# Antibody mutations against a Desulfovibrio heavy metal-associated domain protein

The target is a heavy metal-associated domain protein from Desulfovibrio.

Target sequence: MVLPLKMKINMWEHSKECRMKILKVNGMRCGHCKAAVEEAAAKIPGVSNPVVDLDAKELRYEESAPVDEAALRQAIFDIGFDPQ

Starting antibody Fv, numbered sequentially along each chain: VH: DVQLQESGPSLVKPSQTLSLTCSVTGDSKSIYGWSWIRKFPGNRLEYMGYVLHDGSTYYNPSLKSRISITRDTSKNQYYLDLNSVTTEDTATYYCANNALSYWGQGTLVTVSA VL: DIVLTQSPATLSVTPGNSVSLSCRASQSVGSLLHWYQQKSHESPRLLIKYASELESGIPSRFRGRGRGTRFRLSINSVETEDFGMYFCQQSKNRPPTFGGGTKLEIK

Structure prediction before any mutation:
Amino acid sequence: MVLPLKMKINMWEHSKECRMKILKVNGMRCGHCKAAVEEAAAKIPGVSNPVVDLDAKELRYEESAPVDEAALRQAIFDIGFDPQ
Amino acid sequence: DVQLQESGPSLVKPSQTLSLTCSVTGDSKSIYGWSWIRKFPGNRLEYMGYVLHDGSTYYNPSLKSRISITRDTSKNQYYLDLNSVTTEDTATYYCANNALSYWGQGTLVTVSA
Amino acid sequence: DIVLTQSPATLSVTPGNSVSLSCRASQSVGSLLHWYQQKSHESPRLLIKYASELESGIPSRFRGRGRGTRFRLSINSVETEDFGMYFCQQSKNRPPTFGGGTKLEIK
């Protein structure tokens, strides 16, 4: 008896999605701010799919490998925002 | 491609307020935060604080409530006020971006009676 | 505050020789340690960020190494334009702090 391939794939996708991280970031007001933060975050090893929510003041990202969170915060600060 | 220039008085009397302006020219649209740093005689550098694009600030606790950093985004200018100065505030003052990768040329401020 | 201690205070070198400058942090800063050069009557110039990343436009004879509390800046085959002050700076904790500097001078 062979387990359905769809079940195996869903388990792995669910496990990957459980690595979603949220970082509060103050100082973001506009689309240029969103793009700048997303670009800076994408350069940090382990950060995948960075997406800013301006209304929530959040950077959301997937952790494809362990992320140095201090380096991520510094990269966001370097461009001029206030990571919490 | 980004230039920063500090301006203000070079001589301030004790107990007065030291006020400096940082003027930014060139392609600064991707820079959203600005810092002030000073260098004392004897090569000691001190980070003073920053202002962000949204107006929020951070101040070094060593400066207590004497420091104020503000901005005028329409002029692309950033301001430092340091109250109640003493001779120990004599230093070269720099503005920079938050990454500290672009610096102004620095302005020497002497506090003397 | 995180204290950064640089050594030696002064380093004399003949052009063409290599040198290594030390920066020690009072507590771990991870990789958030940066290096600056400052020549007389000039502003600080960022050389190395995040302990080992060479800033754009900086010659490859500059190299940063370290993590945690112990960091080094190396200059391979020192050139005459390299003489001046060198500062380390940490950005792990606020306030950011600077080391006391190393003066690199001609021997």

Every complex here is a computer model, and every binding outcome is predicted from those models rather than measured.

## 1. Heavy-chain Asp54 and Asn98

With valine in place of heavy-chain Asp54 and methionine in place of heavy-chain Asn98, the variant is predicted to bind far worse than the start. Asp54, in CDR-H2, lies against target Gly27 and Arg29. Asn98, in CDR-H3, rests on target Phe77 and Asp78 and hydrogen-bonds to the Phe77 backbone. No reliable complex emerges, possibly because both replacements are nonpolar.

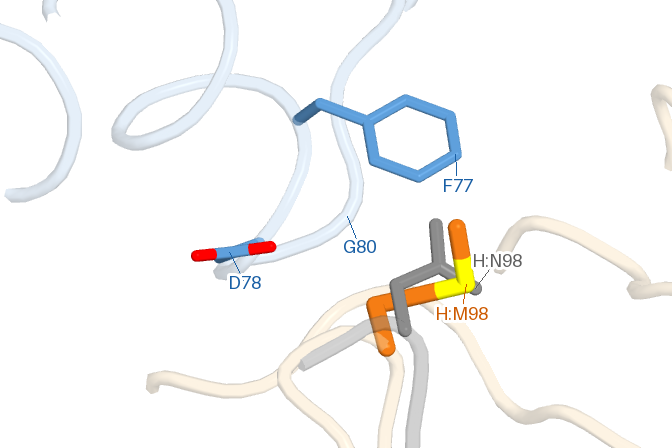
Methionine in place of heavy-chain Asn98 near target Phe77, Asp78 and Gly80, with the old side chain gray, the new one orange and the target blue. Only one of the repeated predictions is pictured each time, with dashes for its possible hydrogen bonds; the discussion ignores those that don't recur across predictions.

## 2. Light-chain Tyr50 and Arg94

Phenylalanine in place of light-chain Tyr50, together with serine in place of light-chain Arg94, gives much lower predicted affinity than the start. Tyr50, in CDR-L2, leans on target Gln74 and hydrogen-bonds to Asp78, while Arg94 only grazes target Asp82. The variant loses a hydroxyl and a positive charge facing acidic residues, but its placement is too uncertain to show which matters.

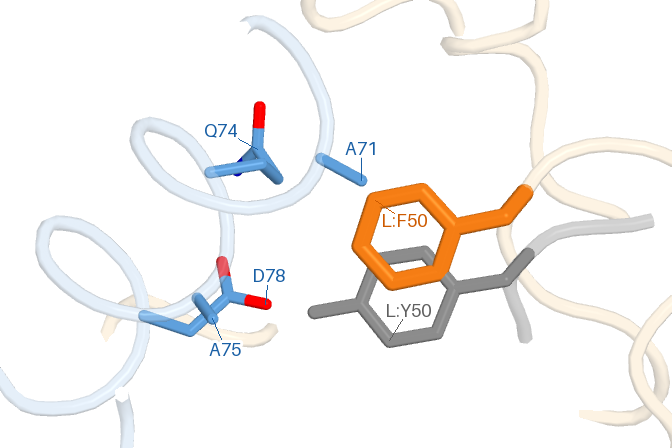
Phenylalanine in place of light-chain Tyr50, with target Gln74 and Asp78.

## 3. Heavy-chain Asp54 and Asn98

Computed binding goes down from the start with alanine in place of heavy-chain Asp54 and leucine in place of heavy-chain Asn98. Alanine hardly reaches target Gly27 and Arg29. Leucine keeps Phe77 and Asp78 and adds Gly80, but cannot make the hydrogen bond to Phe77. Heavy-chain Tyr32 also loses target Cys33, and heavy-chain Leu52 loses Phe81 and Asp82, suggesting a wider loosening.

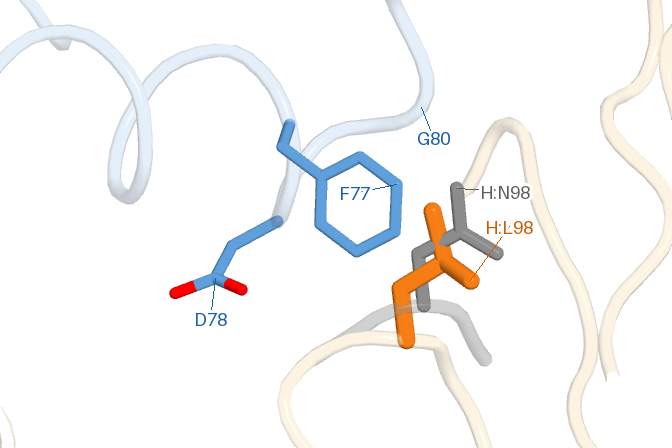
Leucine in place of heavy-chain Asn98, with target Phe77, Asp78 and Gly80.

## 4. Heavy-chain Ile31 and Tyr32

Leucine in place of heavy-chain Ile31 and isoleucine in place of heavy-chain Tyr32 lower predicted affinity sharply from the start. In CDR-H1, Ile31 just brushes target Ile79, whereas Tyr32 covers Cys33, Ala36, Ile79, Gly80 and Phe81 and bonds backbone to backbone with Ile79. Changing neighbors together may disturb this loop, though there is no trustworthy structure to check.

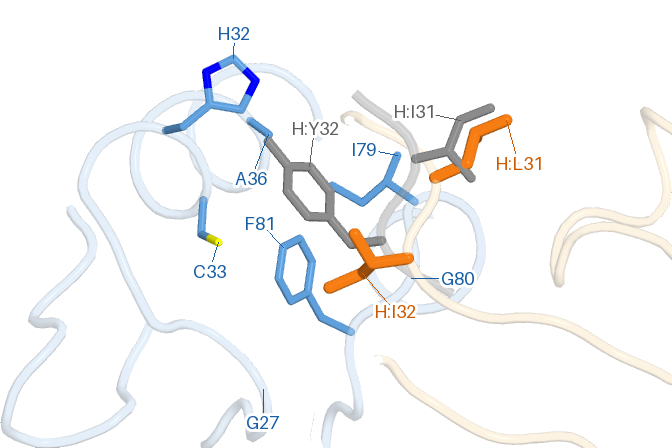
Leucine in place of heavy-chain Ile31 and isoleucine in place of Tyr32, with target Cys33, Ile79 and Phe81.

## 5. Heavy-chain Tyr32 and Ala99

This variant has tryptophan in place of heavy-chain Tyr32 and serine in place of heavy-chain Ala99, and is predicted to bind far worse than the start. Ala99 sits against target Asp78, their backbones hydrogen-bonded. The complex is now poorly defined. Tryptophan may be too bulky for the patch around target Ile79, or serine may disturb the close approach to Asp78.

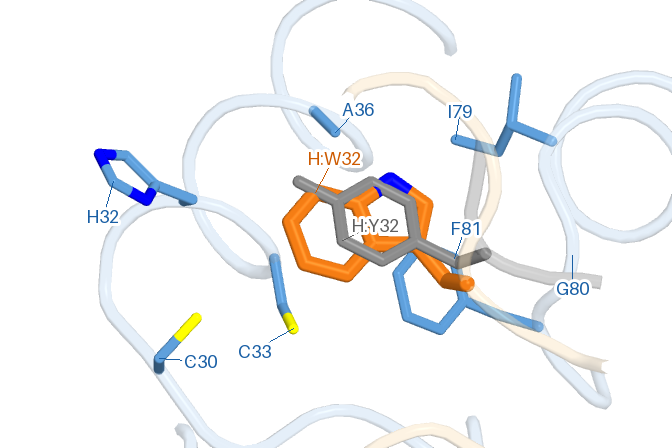
Tryptophan in place of heavy-chain Tyr32, with target Cys33, Ile79 and Phe81.

## 6. Heavy-chain Tyr32 and Leu52

With phenylalanine in place of heavy-chain Tyr32 and asparagine in place of heavy-chain Leu52, computed binding goes up. Phenylalanine keeps tyrosine's contacts and adds target His32. Asn52 touches only Gly80, where leucine also reached Phe81 and Asp82, and heavy-chain Asp54 no longer presses against Arg29.

Meanwhile, heavy-chain Gly33 and His53 gain backbone hydrogen bonds with target Ile79 and Gly80 respectively, and His53 meets Phe81. Closer backbone pairing plausibly explains the gain, though neither mutation can claim it alone. Both carry forward as the best design so far.

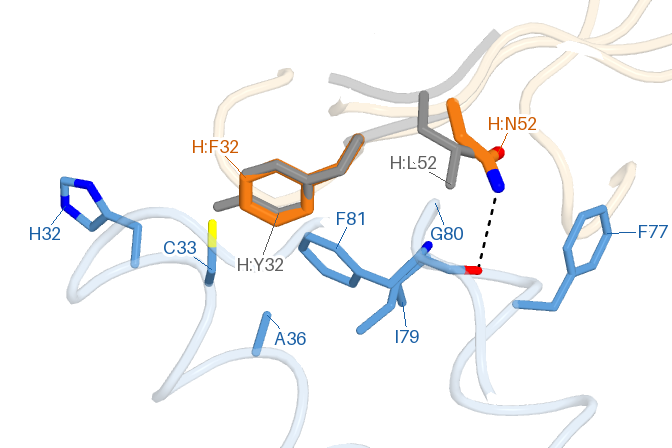
Phenylalanine in place of heavy-chain Tyr32 and asparagine in place of Leu52, with target His32, Ile79, Gly80 and Phe81.

## 7. Heavy-chain Asp54 and light-chain Leu32

Glutamate in place of heavy-chain Asp54 and glutamate in place of light-chain Leu32 leave predicted affinity far below the best design so far. Asp54 touches target Gly27 and bonds through its backbone to Arg29. Leu32, in CDR-L1, rests on Ala70, Ala71 and Gln74 of a target helix. No convincing arrangement results, perhaps because those alanines offer a charge no partner.

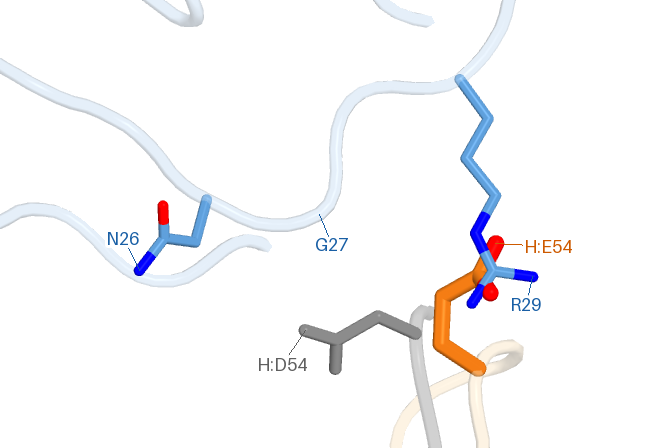
Glutamate in place of heavy-chain Asp54, laid onto the earlier design's pose, with target Gly27 and Arg29.

## 8. Heavy-chain Tyr50 and light-chain Ser31

Computed binding falls steeply with isoleucine in place of heavy-chain Tyr50 and valine in place of light-chain Ser31. The tyrosine lies against target Phe77, and the serine hydrogen-bonds to target Asp68. Removing an aromatic contact or a hydrogen-bond donor could each be costly, and the ill-defined complex cannot separate them.

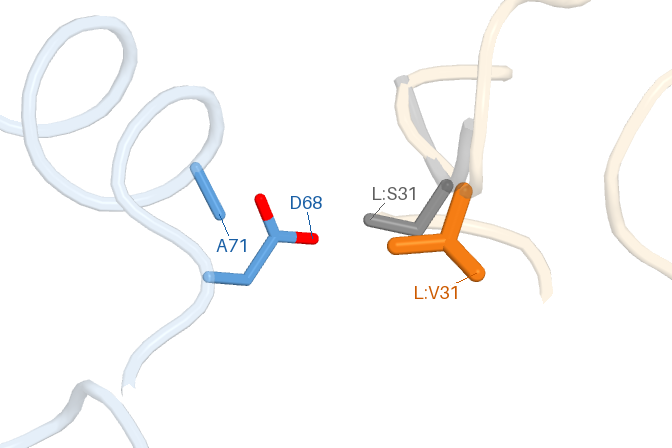
Valine in place of light-chain Ser31, laid onto the earlier design's pose, with target Asp68 and Ala71.

## 9. Heavy-chain Phe32 and Asn98

Proline in place of heavy-chain Phe32, paired with leucine in place of heavy-chain Asn98, is predicted to bind far worse. The antibody finds no clear position on the target. Proline restricts the backbone and lacks an amide hydrogen, so it may upset the pairing with target Ile79, while leucine again removes the side-chain bond to Phe77.

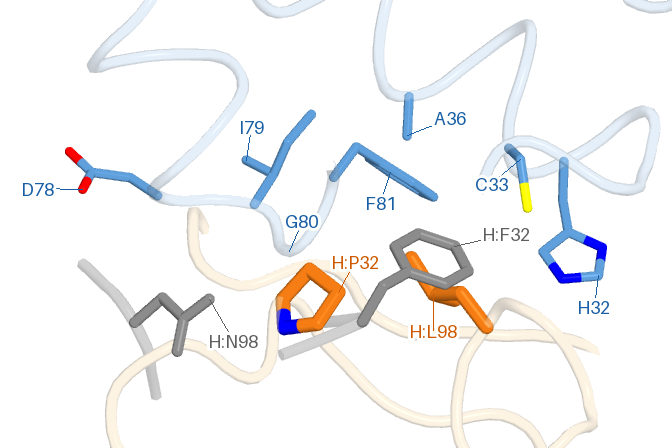
Proline in place of heavy-chain Phe32 and leucine in place of Asn98, with target Asp78, Ile79 and Phe81.

## 10. Heavy-chain Asp54 and Asn98

Predicted affinity is much lower with tyrosine in place of both heavy-chain Asp54 and heavy-chain Asn98. The original residues are compact and sit close to the target, at Gly27 and Phe77 respectively. Large rings may not fit, although the model is too uncertain to confirm crowding.

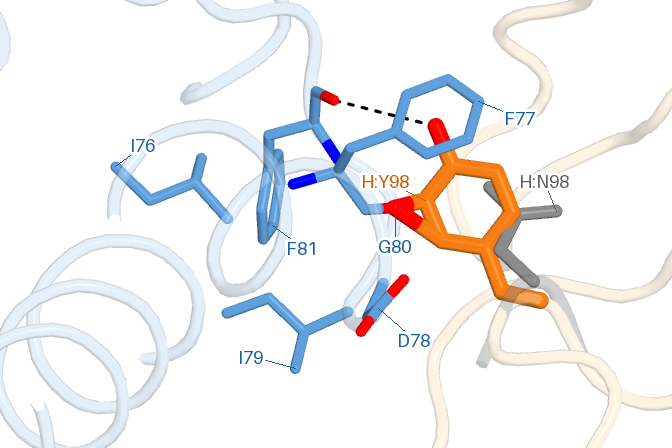
Tyrosine in place of heavy-chain Asn98, with target Phe77, Asp78 and Gly80.

## 11. Heavy-chain Asp54 and light-chain Pro96

Serine in place of heavy-chain Asp54 and tyrosine in place of light-chain Pro96 raise predicted affinity. Serine gives up target Gly27, keeps the backbone bond to Arg29 and hydrogen-bonds to Asp82. Heavy-chain Asn52 now also bonds to Asp82 and touches Phe77. A small neutral donor probably suits that carboxylate better than another acid does.

In CDR-L3, proline had no lasting contact, whereas tyrosine meets target Phe77 and hydrogen-bonds to Gln74. Either mutation could drive the gain, and both join the best design so far.

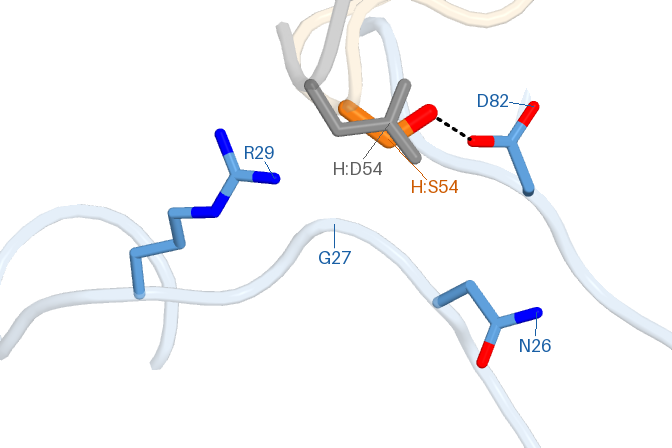
Serine in place of heavy-chain Asp54, with target Gly27, Arg29 and Asp82.

## 12. Heavy-chain His53 and light-chain Ser91

With asparagine in place of heavy-chain His53 and arginine in place of light-chain Ser91, the variant is predicted to bind better. Asn53 keeps histidine's contacts with target Gly80 and Phe81, adds a hydrogen bond to the Gly27 backbone and bonds through its own backbone to Arg29. Arg91 trades serine's hydrogen bond to target Gln74 for packing there and a salt bridge with Asp78.

Light-chain Tyr50 gains a bond to the target Ala75 backbone, while light-chain Leu32 loses Gln74 and Tyr96 loses its bond to it. The new polar links apparently outweigh these losses, and both mutations carry forward.

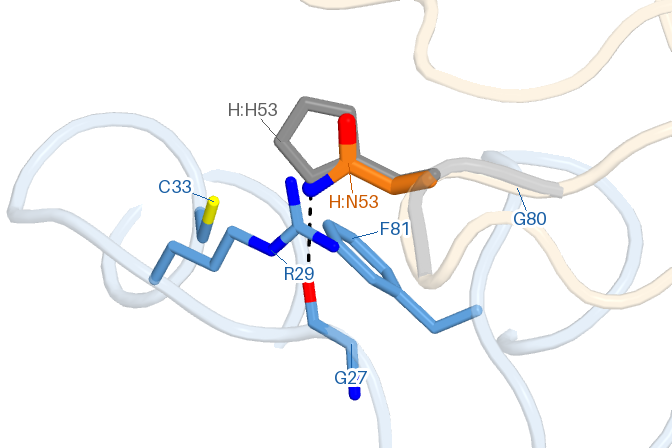
Asparagine in place of heavy-chain His53, with target Gly27, Arg29, Gly80 and Phe81.

## 13. Light-chain Leu32 and Tyr96

Tyrosine in place of light-chain Leu32 and glutamate in place of light-chain Tyr96 send computed binding far below the best design so far. Leu32 sits on target Ala70 and Ala71, and Tyr96 on Phe77. Extra bulk against the helix or a charge beside the phenyl ring might be responsible, but no dependable complex is available to tell.

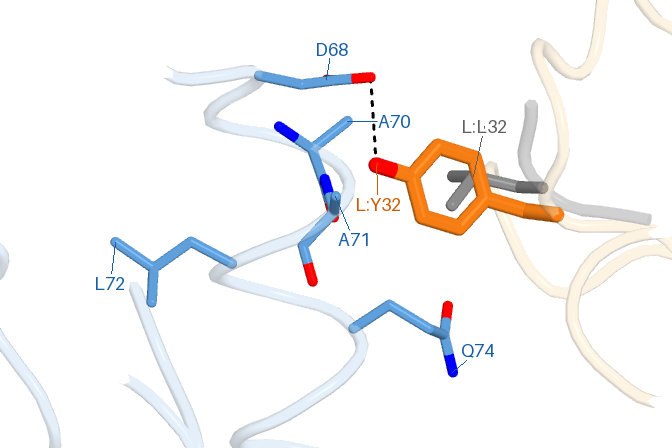
Tyrosine in place of light-chain Leu32, with target Ala70, Ala71 and Gln74.

## 14. Heavy-chain Lys29 and light-chain Leu32

Leucine in place of heavy-chain Lys29 and isoleucine in place of light-chain Leu32 give much lower predicted affinity. Leu29 rests on target His32, which lysine only skimmed, and isoleucine adds Gln74 to the Ala70 and Ala71 contacts. Heavy-chain Gly33 does lose its backbone bond with target Ile79, but the contacts do not fully explain so large a drop.

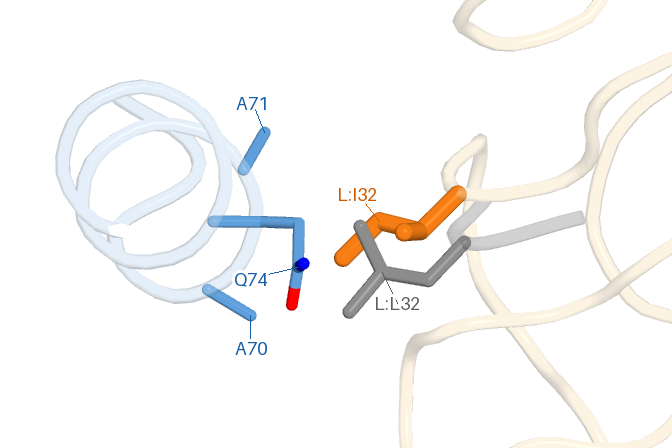
Isoleucine in place of light-chain Leu32, with target Ala70, Ala71 and Gln74.

## 15. Heavy-chain Asn53 and Ser56

Computed binding goes down with aspartate in place of both heavy-chain Asn53 and heavy-chain Ser56. Asp53 keeps none of asparagine's contacts. Asp56 loses serine's hydrogen bond to target Asp82 and only grazes Asn26 and Gly27.

Heavy-chain Asn52 switches its hydrogen bond from the target Phe81 backbone to that of Gly80, and heavy-chain Ser54 picks up Gly27, but Asn52 and heavy-chain Phe32 no longer pack against Gly80. Replacing donors with acids near Asp82 probably displaces the loop.

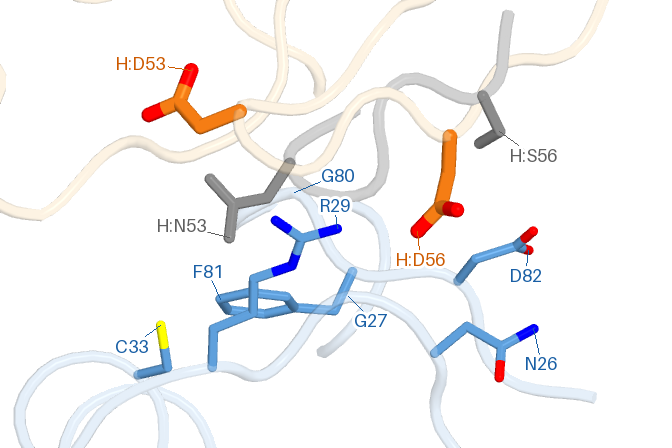
Aspartate in place of heavy-chain Asn53 and Ser56, with target Gly27, Arg29 and Asp82.

## 16. Heavy-chain Phe32 and light-chain Tyr50

Valine in place of both heavy-chain Phe32 and light-chain Tyr50 leaves predicted affinity about the same. Val32 loses target His32 and Cys33, but keeps the Ile79 backbone bond and lies against Ile79, Gly80 and Phe81. Val50 gives up tyrosine's contacts with Ala71, Gln74, Ala75 and Asp78.

The contacts do not explain why this costs so little, but neither ring seems essential in this design. The best design so far stays unchanged.

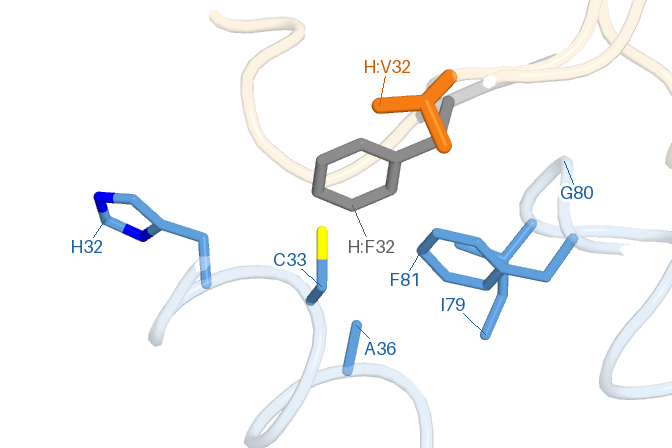
Valine in place of heavy-chain Phe32, with target Ile79, Gly80 and Phe81.

## 17. Heavy-chain Asn52 and light-chain Leu32

With glycine in place of heavy-chain Asn52 and aspartate in place of light-chain Leu32, the variant is predicted to bind far worse. Asn52 hydrogen-bonds to target Asp82 and the Phe81 backbone, and glycine has no side chain to do so. Aspartate puts a charge where leucine met target Ala70 and Ala71. Either could explain why the model settles on no clear complex.

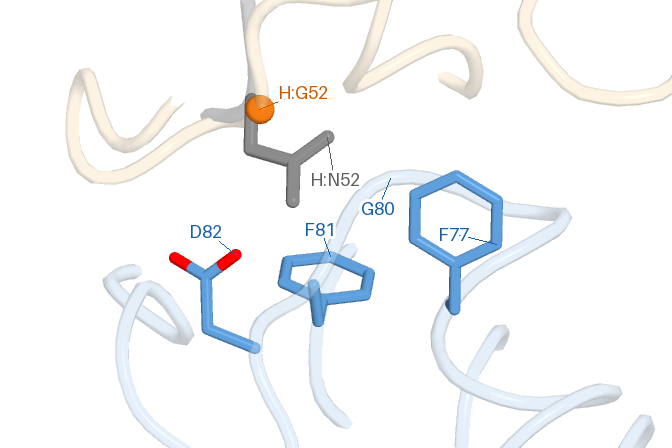
Glycine in place of heavy-chain Asn52, with target Gly80, Phe81 and Asp82.

## What the predictions favor

The best design overall is variant 12, predicted to bind far better than the start, with a confidently modeled interface. It carries heavy-chain Phe32, Asn52, Asn53 and Ser54, and light-chain Arg91 and Tyr96.

Final sequence: VH: DVQLQESGPSLVKPSQTLSLTCSVTGDSKSIFGWSWIRKFPGNRLEYMGYVNNSGSTYYNPSLKSRISITRDTSKNQYYLDLNSVTTEDTATYYCANNALSYWGQGTLVTVSA VL: DIVLTQSPATLSVTPGNSVSLSCRASQSVGSLLHWYQQKSHESPRLLIKYASELESGIPSRFRGRGRGTRFRLSINSVETEDFGMYFCQQRKNRPYTFGGGTKLEIK

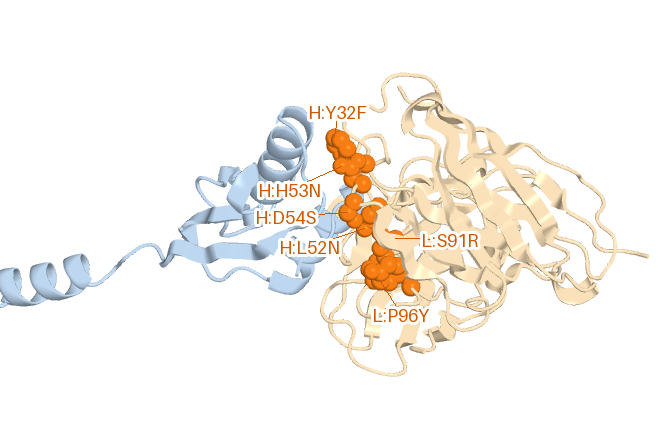
The whole final complex, with the target pale blue, the binder pale orange and side chains that differ from the start as orange spheres.

The interface centers on target Phe77 through Asp82. Because mutations came in pairs, preferences at single positions remain inferences. The predictions favor preserving the backbone bonds from heavy-chain Phe32 and Gly33 to target Ile79, Asn53 to Gly80, and Ala99 to Asp78. Heavy-chain position 32 suits phenylalanine and can accommodate valine, though variants with isoleucine, tryptophan or proline fare badly.

Around target Gly27, Arg29 and Asp82, the predictions favor small, neutral hydrogen-bonding side chains: heavy-chain Asn52, Asn53, Ser54 and Ser56. Target Asp78 pairs with the positive charge of light-chain Arg91. Target Phe77 takes aromatic neighbors in heavy-chain Tyr50 and light-chain Tyr96, plus a hydrogen bond to its backbone from heavy-chain Asn98. At the edge, light-chain Ser31 bonds to target Asp68, and light-chain Leu32 covers Ala70 and Ala71.

The predictions disfavor adding acids to CDR-H2 or against the target's nonpolar patches, and every variant that replaces heavy-chain Asn98 or light-chain Leu32 has lower computed binding.